# Mutating a nanobody against a bacterial calcineurin-like phosphoesterase

The target is a bacterial calcineurin-like phosphoesterase domain-containing protein.

Target sequence: MLNMTFPLPVHLQKSKFLLMQLPVYFISDIHLMLNYDEQEKNRQEKLFQFMDSVAQSGGTLFIIGDLYDFYFEYKHVIPKVYFPLYQKLYSLKNTGVEIHFITGNHDHWTMDFMNQTLSTKVYFDDVSLEIHGKRFYMTHGDGILSWDRGYRLLKAVIRNKLFIWLYRWIHPTIGYGIANAISKRGRHYEHSREYNEKVLKELRIFTETIAADGHDYVLTGHYHQACIENVNGGKLVVLGDWLQYFSYAVFDGNDIELKFWEENA

Starting nanobody, numbered sequentially: QLQLVESGGGLVQAGGSLRLSCTASGSINSMGWFRQGPGKEREFVAVINRNGSGNYYVDSVKGRFTISRDNAKNTLYLQMNSLKSEDTAVYYCAAKLKGRQENDNYWGKGTRVTVSS

Structure prediction before any mutation:
């Protein structure tokens, strides 16, 4: 049995005096689907209504992983099924909203499209930022669980440059078909109360570790739970998803709140 | 290359007022003010979104300071009223360029505000 969870990752980003438009909004685990049927269209319209409210505020939007159910970019090719989202993000950036995207385990394989065309800052690892005197640690959260060593190995393989290069040689229709089948299997599950409590226990321990390094807030996705709680030394925010919860966090310059989207907003 | 030029600092008695200005030489998205007091780290003071909404202030200056911007002149203002000795600091203008998502701000050289008792 391990006596420790794992060592803290090296932060890709640490900025002490970052100017940021307020409020700051956080969402995760949208999982835009590769099958764009009427049900998916209606779900995306809810997301776009939320993005309209972000545009009204003029603030900042962070997307903390798994925006797409699967996103794999080629030098000259992007997945066309997500065009409604591309259009929405393009419109959102033109309002002056600052957009940040931390890749998740379903959409790590971006190239330059989101950054260059959609003016979206893309991060390939955890992010540490100071906003209005508060220190934020943002992670998609995949690979945190102490018992999930098999996943951590898988993560290392699918992020390997040689693996990515080899996969890029597969015909895109076949490659997306494989990924879609895998993604559908991964989404179909129910977790017991006991499992969910074990996950939260690990996230609290992780949050205590990060808070000891001077962070006020730890934001995570991946686990499809929506909650916010004080943990010794900091605050844990689990962002939920846009499948079941339609939840988001808002930082108003003073403190952070977890909210649930209501269609009449 | 973005340049930010602050002005309006000076010596003022407690209870007095000053108006800081910051003129930018480029296409600007967000703008704000930071300050650094003697022996202290630089701290956030106020921010204003590009669209003029979402004015936010650190608690110690709420009700006393007003941030505004004139996008036609590409200029940021900070109206400081009811000044206290603790407001003594070098005030820095900060900005981000339009269309760029960088992790760092562009900074002005700062303007000194001294509040005497």
């Amino acid at each position: 049995m391990l006596n420790m969870t794992f060592p803290l990752p090296v932060h890709l980003q640490k900025s002490k005096f970052l100017l940021m438009q307020l409020p700051v909004y956080f969402i995760s685990d949208i999982h835009l689907m590769l099958n764009y049927d009427e049900q998916e269209k209606n779900r995306q319209e809810k997301l776009f209504q939320f993005m309209d409210s972000v545009a009204q505020s003029g603030g900042t939007l962070f997307i903390i992983g798994d925006l797409y159910d699967f996103y794999f970019e080629y030098k000259h090719v992007i997945p066309k099924v997500y065009f409604p989202l591309y259009q929405k993000l393009y419109s959102l950036k033109n309002t002056g909203v600052e957009i940040h995207f931390i890749t998740g385990n379903h959409d790590h394989w971006t190239m330059d499209f989101m950054n260059q065309t959609l003016s979206t800052k893309v991060y390939f690892d955890d992010v540490s930022l100071e906003i209005h005197g508060k220190r934020f640690y943002m992670t998609h959260g995949d690979g945190i669980l102490s018992w999930d060593r098999g996943y951590r190995l898988l993560k290392a393989v699918i992020r390997n440059k040689l693996f990515i290069w080899l996969y890029r040689w597969i015909h895109p229709t076949i490659g997306y078909g494989i990924a879609n089948a895998i993604s559908k299997r991964g989404r179909h599950y129910e977790h017991s109360r006991e499992y969910n409590e074990k996950v939260l226990k690990e996230l609290r321990i992780f949050t205590e570790t990060i808070a000891a390094d001077g962070h006020d807030y730890v934001l995570t996705g991946h686990y499809h739970q929506a909650c916010i709680e004080n943990v010794n030394g900091g605050k844990l925010v689990v962002l939920g998803d846009w499948l079941q919860y339609f939840s988001y966090a808002v930082f108003d310059g003073n403190d952070i709140e977890l909210k649930f989207w209501e269609e009449n907003a | 290359q973005l340049q930010l030029v602050e002005s309006g600092g000076g010596l003022v008695q407690a209870g007095g007022s000053l108006r800081l200005s910051c003129t930018a030489s480029g296409s600007i998205n967000s703008m704000g003010w930071f300050r650094q007091g003697p022996g202290k780290e630089r701290e956030f003071v106020a921010v204003i979104n590009r669209n003029g909404s979402g004015n936010y202030y650190v608690d110690s200056v709420k009700g006393r300071f007003t941030i505004s911007r004139d996008n036609a002149k590409n200029t940021l203002y900070l109206q400081m009223n009811s000044l206290k000795s603790e407001d003594t600091a070098v005030y820095y203008c900060a900005a981000k360029l339009k269309g760029r998502q960088e992790n760092d701000n562009y900074w002005g050289k700062g303007t000194r505000v001294t509040v005497s008792s």

All structures and outcomes here come from computation and have not been checked by experiment.

1. G32E/N51R makes predicted binding far weaker than that of the starting design, which remains the incumbent. The nanobody's Gly32, just after CDR1, grazes target Leu19, while Asn51 in CDR2 lightly meets target Ala55 to Gly58. Large, charged side chains may fit poorly here, but the mutant cannot be placed reliably on the target, and neither mutation can be singled out.

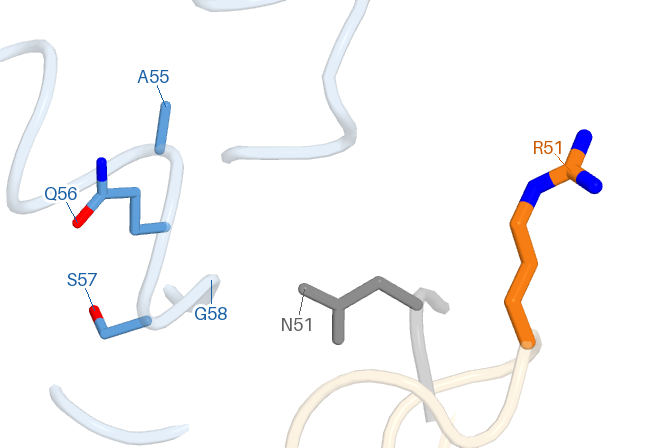
N51R beside target Ala55 to Gly58, with the old side chain in gray, the new one in orange and target residues in blue. Only one of the repeated predictions is pictured each time, with dashes for its possible hydrogen bonds; the text follows the consensus of the predictions, so the two can differ.

2. With N29R/G32V/G54M/Q101W, computed binding drops sharply. In the incumbent, Asn29 in CDR1 hydrogen-bonds to target Glu98 and the Gly96 backbone, and Gln101 in CDR3 rests against target Glu98 and Lys121. The two glycines skim target Leu19 and Leu22. Every replacement adds bulk, so crowding is plausible, though there is no dependable complex to inspect.

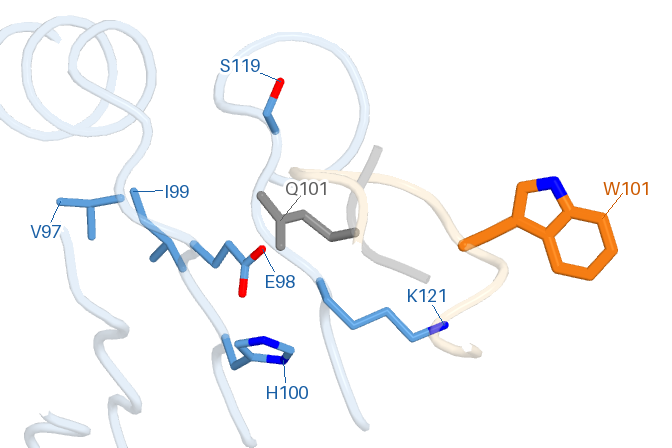
Q101W, overlaid on the incumbent's pose, near target Glu98, His100, Ser119 and Lys121.

3. Q101L/N105W is expected to reduce affinity greatly. Both mutations remove CDR3 amides that hydrogen-bond to the target's main chain: Gln101 at Ser119, and Asn105 at Phe17 and Leu19. A leucine side chain cannot form such bonds, and tryptophan may be too large to lie so close. The mutant's position is uncertain, so these remain inferences.

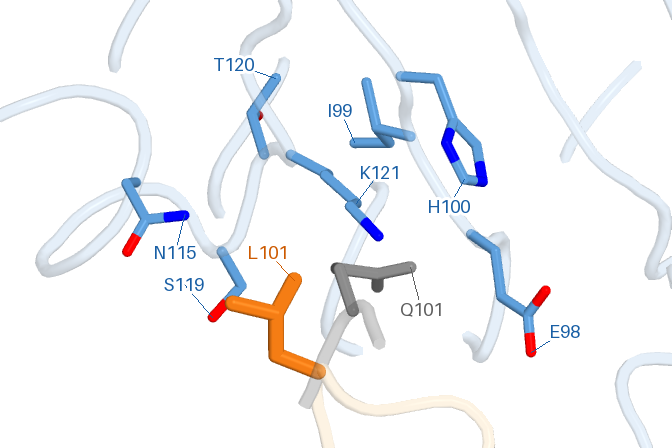
Q101L with target residues including Glu98, Ser119 and Lys121.

4. G32F/E102R is far inferior by the score. The nanobody's Glu102 has no lasting target contact to lose, and the mutant yields no trustworthy arrangement. Glutamate, valine and phenylalanine at position 32 have now all accompanied steep losses, suggesting little room beside target Leu19, although none is tried alone.

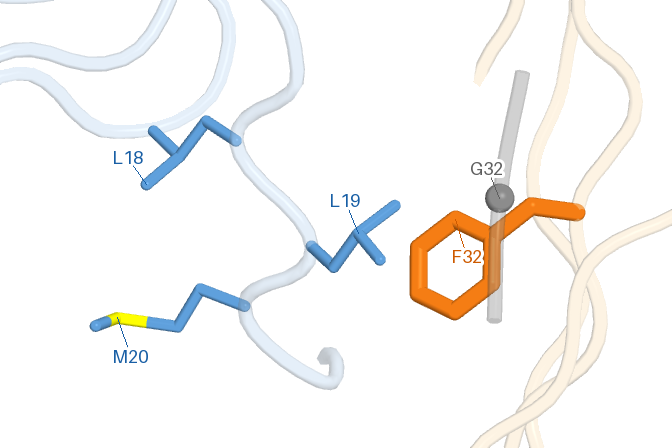
G32F next to target Leu18, Leu19 and Met20.

5. N51Q/K96F is expected to hurt badly. Lys96, at the base of CDR3, lies along target Leu18 and Leu19, hydrogen-bonds to the Leu19 backbone and forms a salt bridge with target Glu98. Phenylalanine offers hydrophobic surface but no polar tip. That may explain the loss, but the binding mode is unresolved and the longer amide at position 51 could contribute.

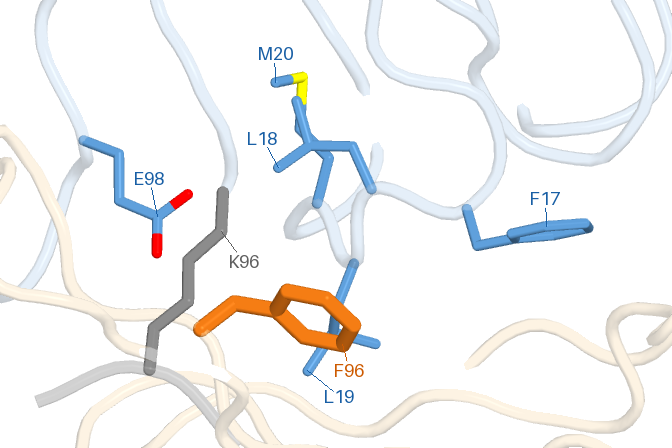
K96F, superimposed on the incumbent's pose, with target Phe17 to Met20 and Glu98.

6. Predicted binding is much weaker for N29L/N105Y. Leucine gives up the amide that links position 29 to target Gly96 and Glu98, and tyrosine puts a ring where Asn105 meets the target backbone. No credible complex emerges to separate these effects, and the starting design is still the incumbent.

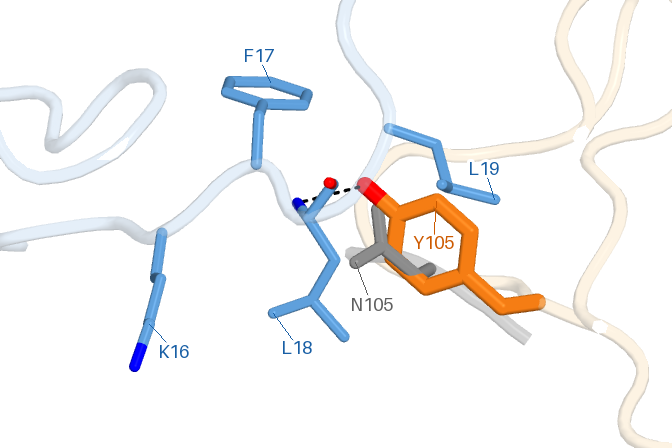
N105Y alongside target Lys16 to Leu19.

7. K96Y/Q101D is expected to enhance affinity and becomes the incumbent. Tyr96 loses lysine's salt bridge and backbone hydrogen bond, but its ring covers target Met20 as well as Leu18 and Leu19. Asp101 gives up glutamine's contacts and only brushes target Gln13. Elsewhere, the nanobody's Ser30 gains a hydrogen bond to the target Leu19 backbone, while its Arg42 and Trp107 leave target Phe17. A ring plausibly suits this hydrophobic stretch. The contrast with the phenylalanine mutant could reflect tyrosine's hydroxyl or the different accompanying mutations.

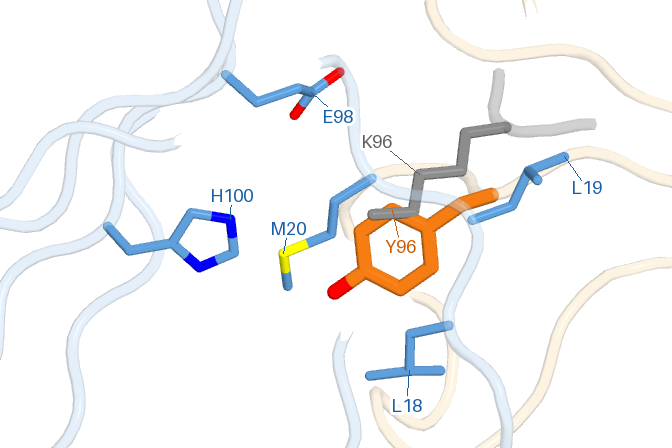
K96Y among target Leu18, Leu19, Met20, Glu98 and His100.

8. Computed binding goes up with N29L/E102D/N103Y/N105T, and all four mutations are carried forward. Leu29 trades contact with target Glu98 for packing against Gln21. Asp102 forms a salt bridge with target Lys121, which the glutamate hardly engaged. Tyr103 exchanges a hydrogen bond to target Gln13 for ring contact with Glu98 and His100, and the compact Thr105 preserves the bonds to the target's Phe17 and Leu19 backbone. The nanobody's Tyr96 also gains a hydrogen bond to target Glu98, and its Trp107 returns to Phe17. The credit cannot be divided, but Leu29 is tolerated here, which casts suspicion on Tyr105 in mutant 6.

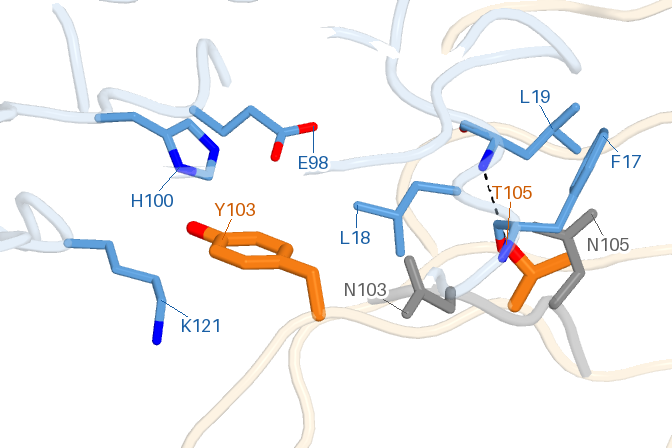
N103Y and N105T, with the earlier nanobody overlaid on the new pose, near target Phe17 to Leu19, Glu98 and His100.

9. D101T/D102T weakens predicted binding and is dropped. Position 101 still hydrogen-bonds to target Lys121 through its own backbone, as it does in the incumbent. Thr102, however, loses the salt bridge to that lysine and finds no lasting partner. The missing negative charge is the likeliest cause.

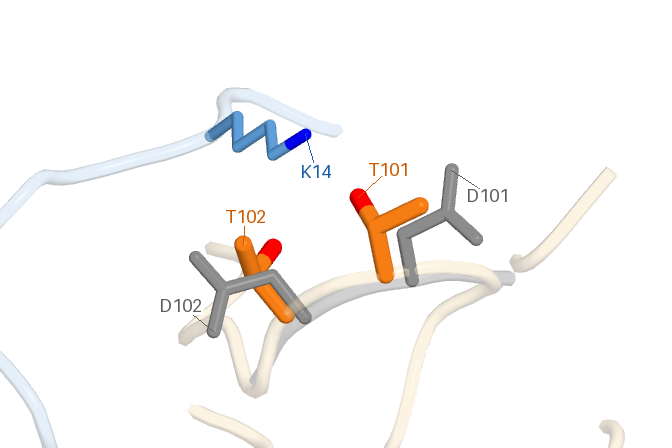
D101T and D102T, with the earlier nanobody overlaid on the new pose and target Lys14 drawn.

10. G54R is inferior by the score, so the incumbent stands. Where the CDR2 glycine only skimmed target Leu22, arginine presses against Leu22 and Pro23. But the nanobody moves: its Leu29 and Ser30 lose their packing against target Gln21, and its Phe34 leaves target Phe17. New contacts apparently fail to repay the disturbance of established ones.

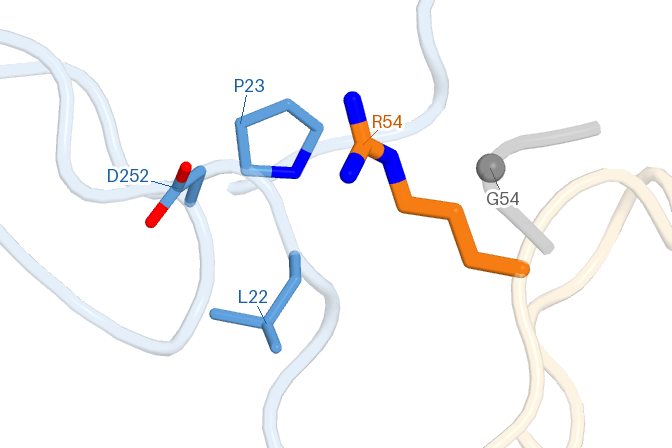
G54R near target Leu22, Pro23 and Asp252.

11. L29T/S30T/N51K/S53G is expected to reduce affinity and is not kept. Thr29 loses contact with target Gln21, and Thr30 lies against target Leu19 and Gln21 without serine's hydrogen bond to the Leu19 backbone. Lys51 finds no stable partner, and Gly53 loses the bond to the target Ser57 backbone. The nanobody shifts, perhaps because CDR1 and CDR2 both lose anchors.

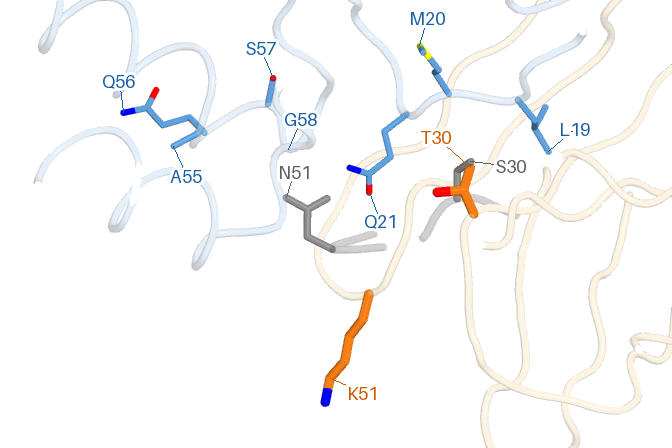
S30T and N51K with target Leu19 to Gln21 and Ala55 to Gly58.

12. For V47Q/Y96L, computed binding falls steeply. Val47, at the start of CDR2, sits against target Leu19 and His132, and glutamine there adds hydrogen bonds to target His132 and the Met20 backbone. Leu96 touches target Leu19 and Gln21 but gives up tyrosine's hold on Leu18, Met20 and Glu98. The nanobody is displaced and CDR1 contacts disappear. These losses seem to outweigh the new bonds, though either mutation could drive the movement.

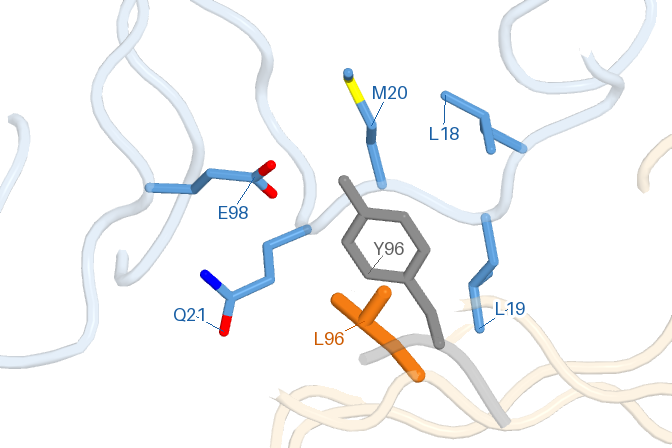
Y96L beside target Leu18 to Gln21 and Glu98.

13. S30T/G54A/Y96R/T105K leaves predicted binding far weaker. Besides enlarging the lightly engaged Gly54, it alters Ser30, Tyr96 and Thr105, which all grip the target loop around Leu19. Long, positively charged side chains may sit poorly in these snug sites, although lysine did serve at position 96 initially. Without a reliable structure, the cause stays open.

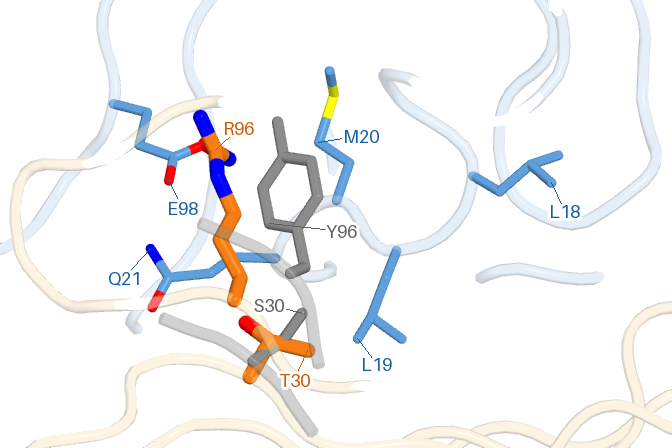
Y96R and S30T with target Leu18 to Gln21 and Glu98.

14. D102L/T105M is expected to hurt severely, and the incumbent is still mutant 8. Leucine cannot keep Asp102's salt bridge to target Lys121, and methionine replaces a small polar residue bonded to the target backbone. Either change could matter, as the mutant finds no convincing fit.

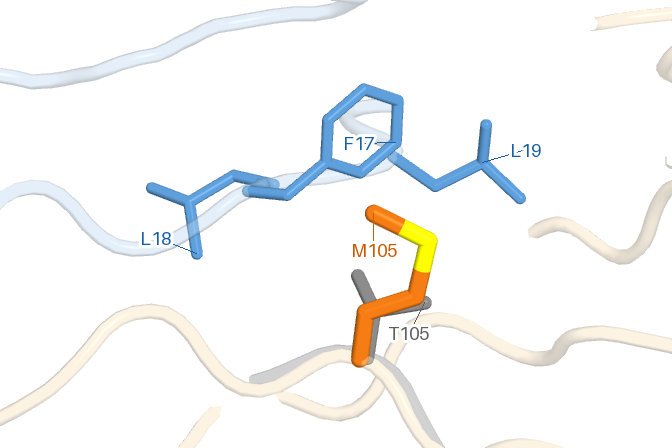
T105M, overlaid on the incumbent's pose, beside target Phe17, Leu18 and Leu19.

15. With I28A, predicted binding is stronger, and the mutation is kept. Neither isoleucine nor alanine at this CDR1 position makes lasting contact with the target, so the contacts do not explain the gain. An indirect effect on loop shape is one possibility.

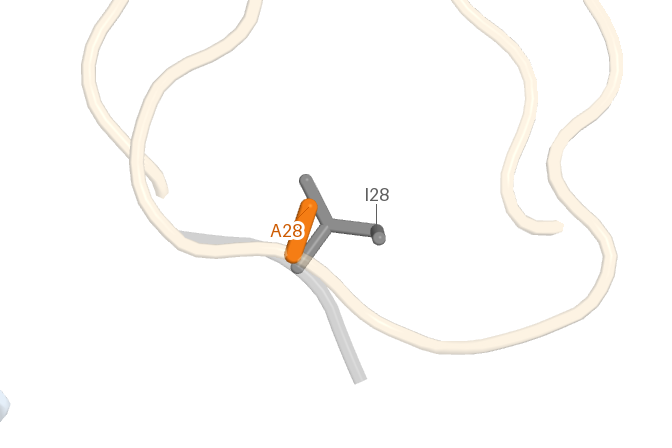
I28A, with no target residue near enough to be drawn.

The best design overall is mutant 15, which carries I28A/N29L/K96Y/Q101D/E102D/N103Y/N105T. Its predicted binding is far stronger than the starting design's, and its interface is modelled with confidence.

Final sequence: QLQLVESGGGLVQAGGSLRLSCTASGSALSMGWFRQGPGKEREFVAVINRNGSGNYYVDSVKGRFTISRDNAKNTLYLQMNSLKSEDTAVYYCAAYLKGRDDYDTYWGKGTRVTVSS

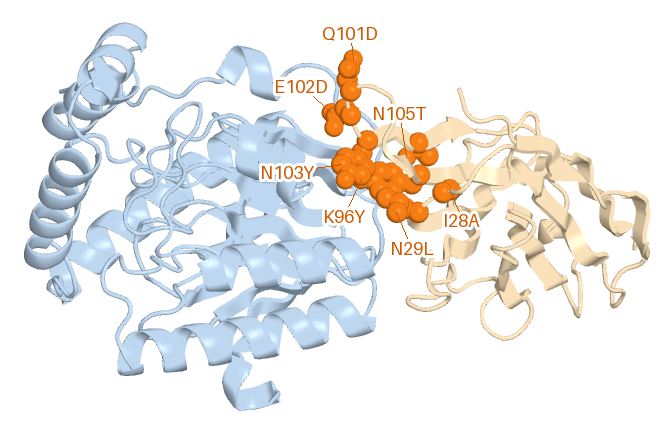
The final complex, with the target in pale blue, the nanobody in pale orange and side chains that differ from the start as orange spheres.

The predictions favor a binder that holds the target loop from Phe17 to Leu22 by both its side chains and its backbone. The nanobody's Phe34, Val47, Tyr56 and Trp107 supply hydrophobic cover, and Tyr96 combines ring packing with a hydrogen bond to target Glu98. Small polar residues at nanobody positions 30 and 105 bond to the loop's backbone, while Asn49 and Ser53 anchor CDR2 around target Ser57. In CDR3, the favored combination also includes an acid at 102, paired with target Lys121 and Lys16 in the final design, and an aromatic ring at 103 against target Glu98 and His100.

The predictions disfavor arginine at nanobody position 54. With less certainty, because these mutations came in groups, they also argue against replacing Gly32, lengthening Asn51, exchanging Tyr96 for leucine or arginine, removing the acid at 102 or putting a bulky residue at 105.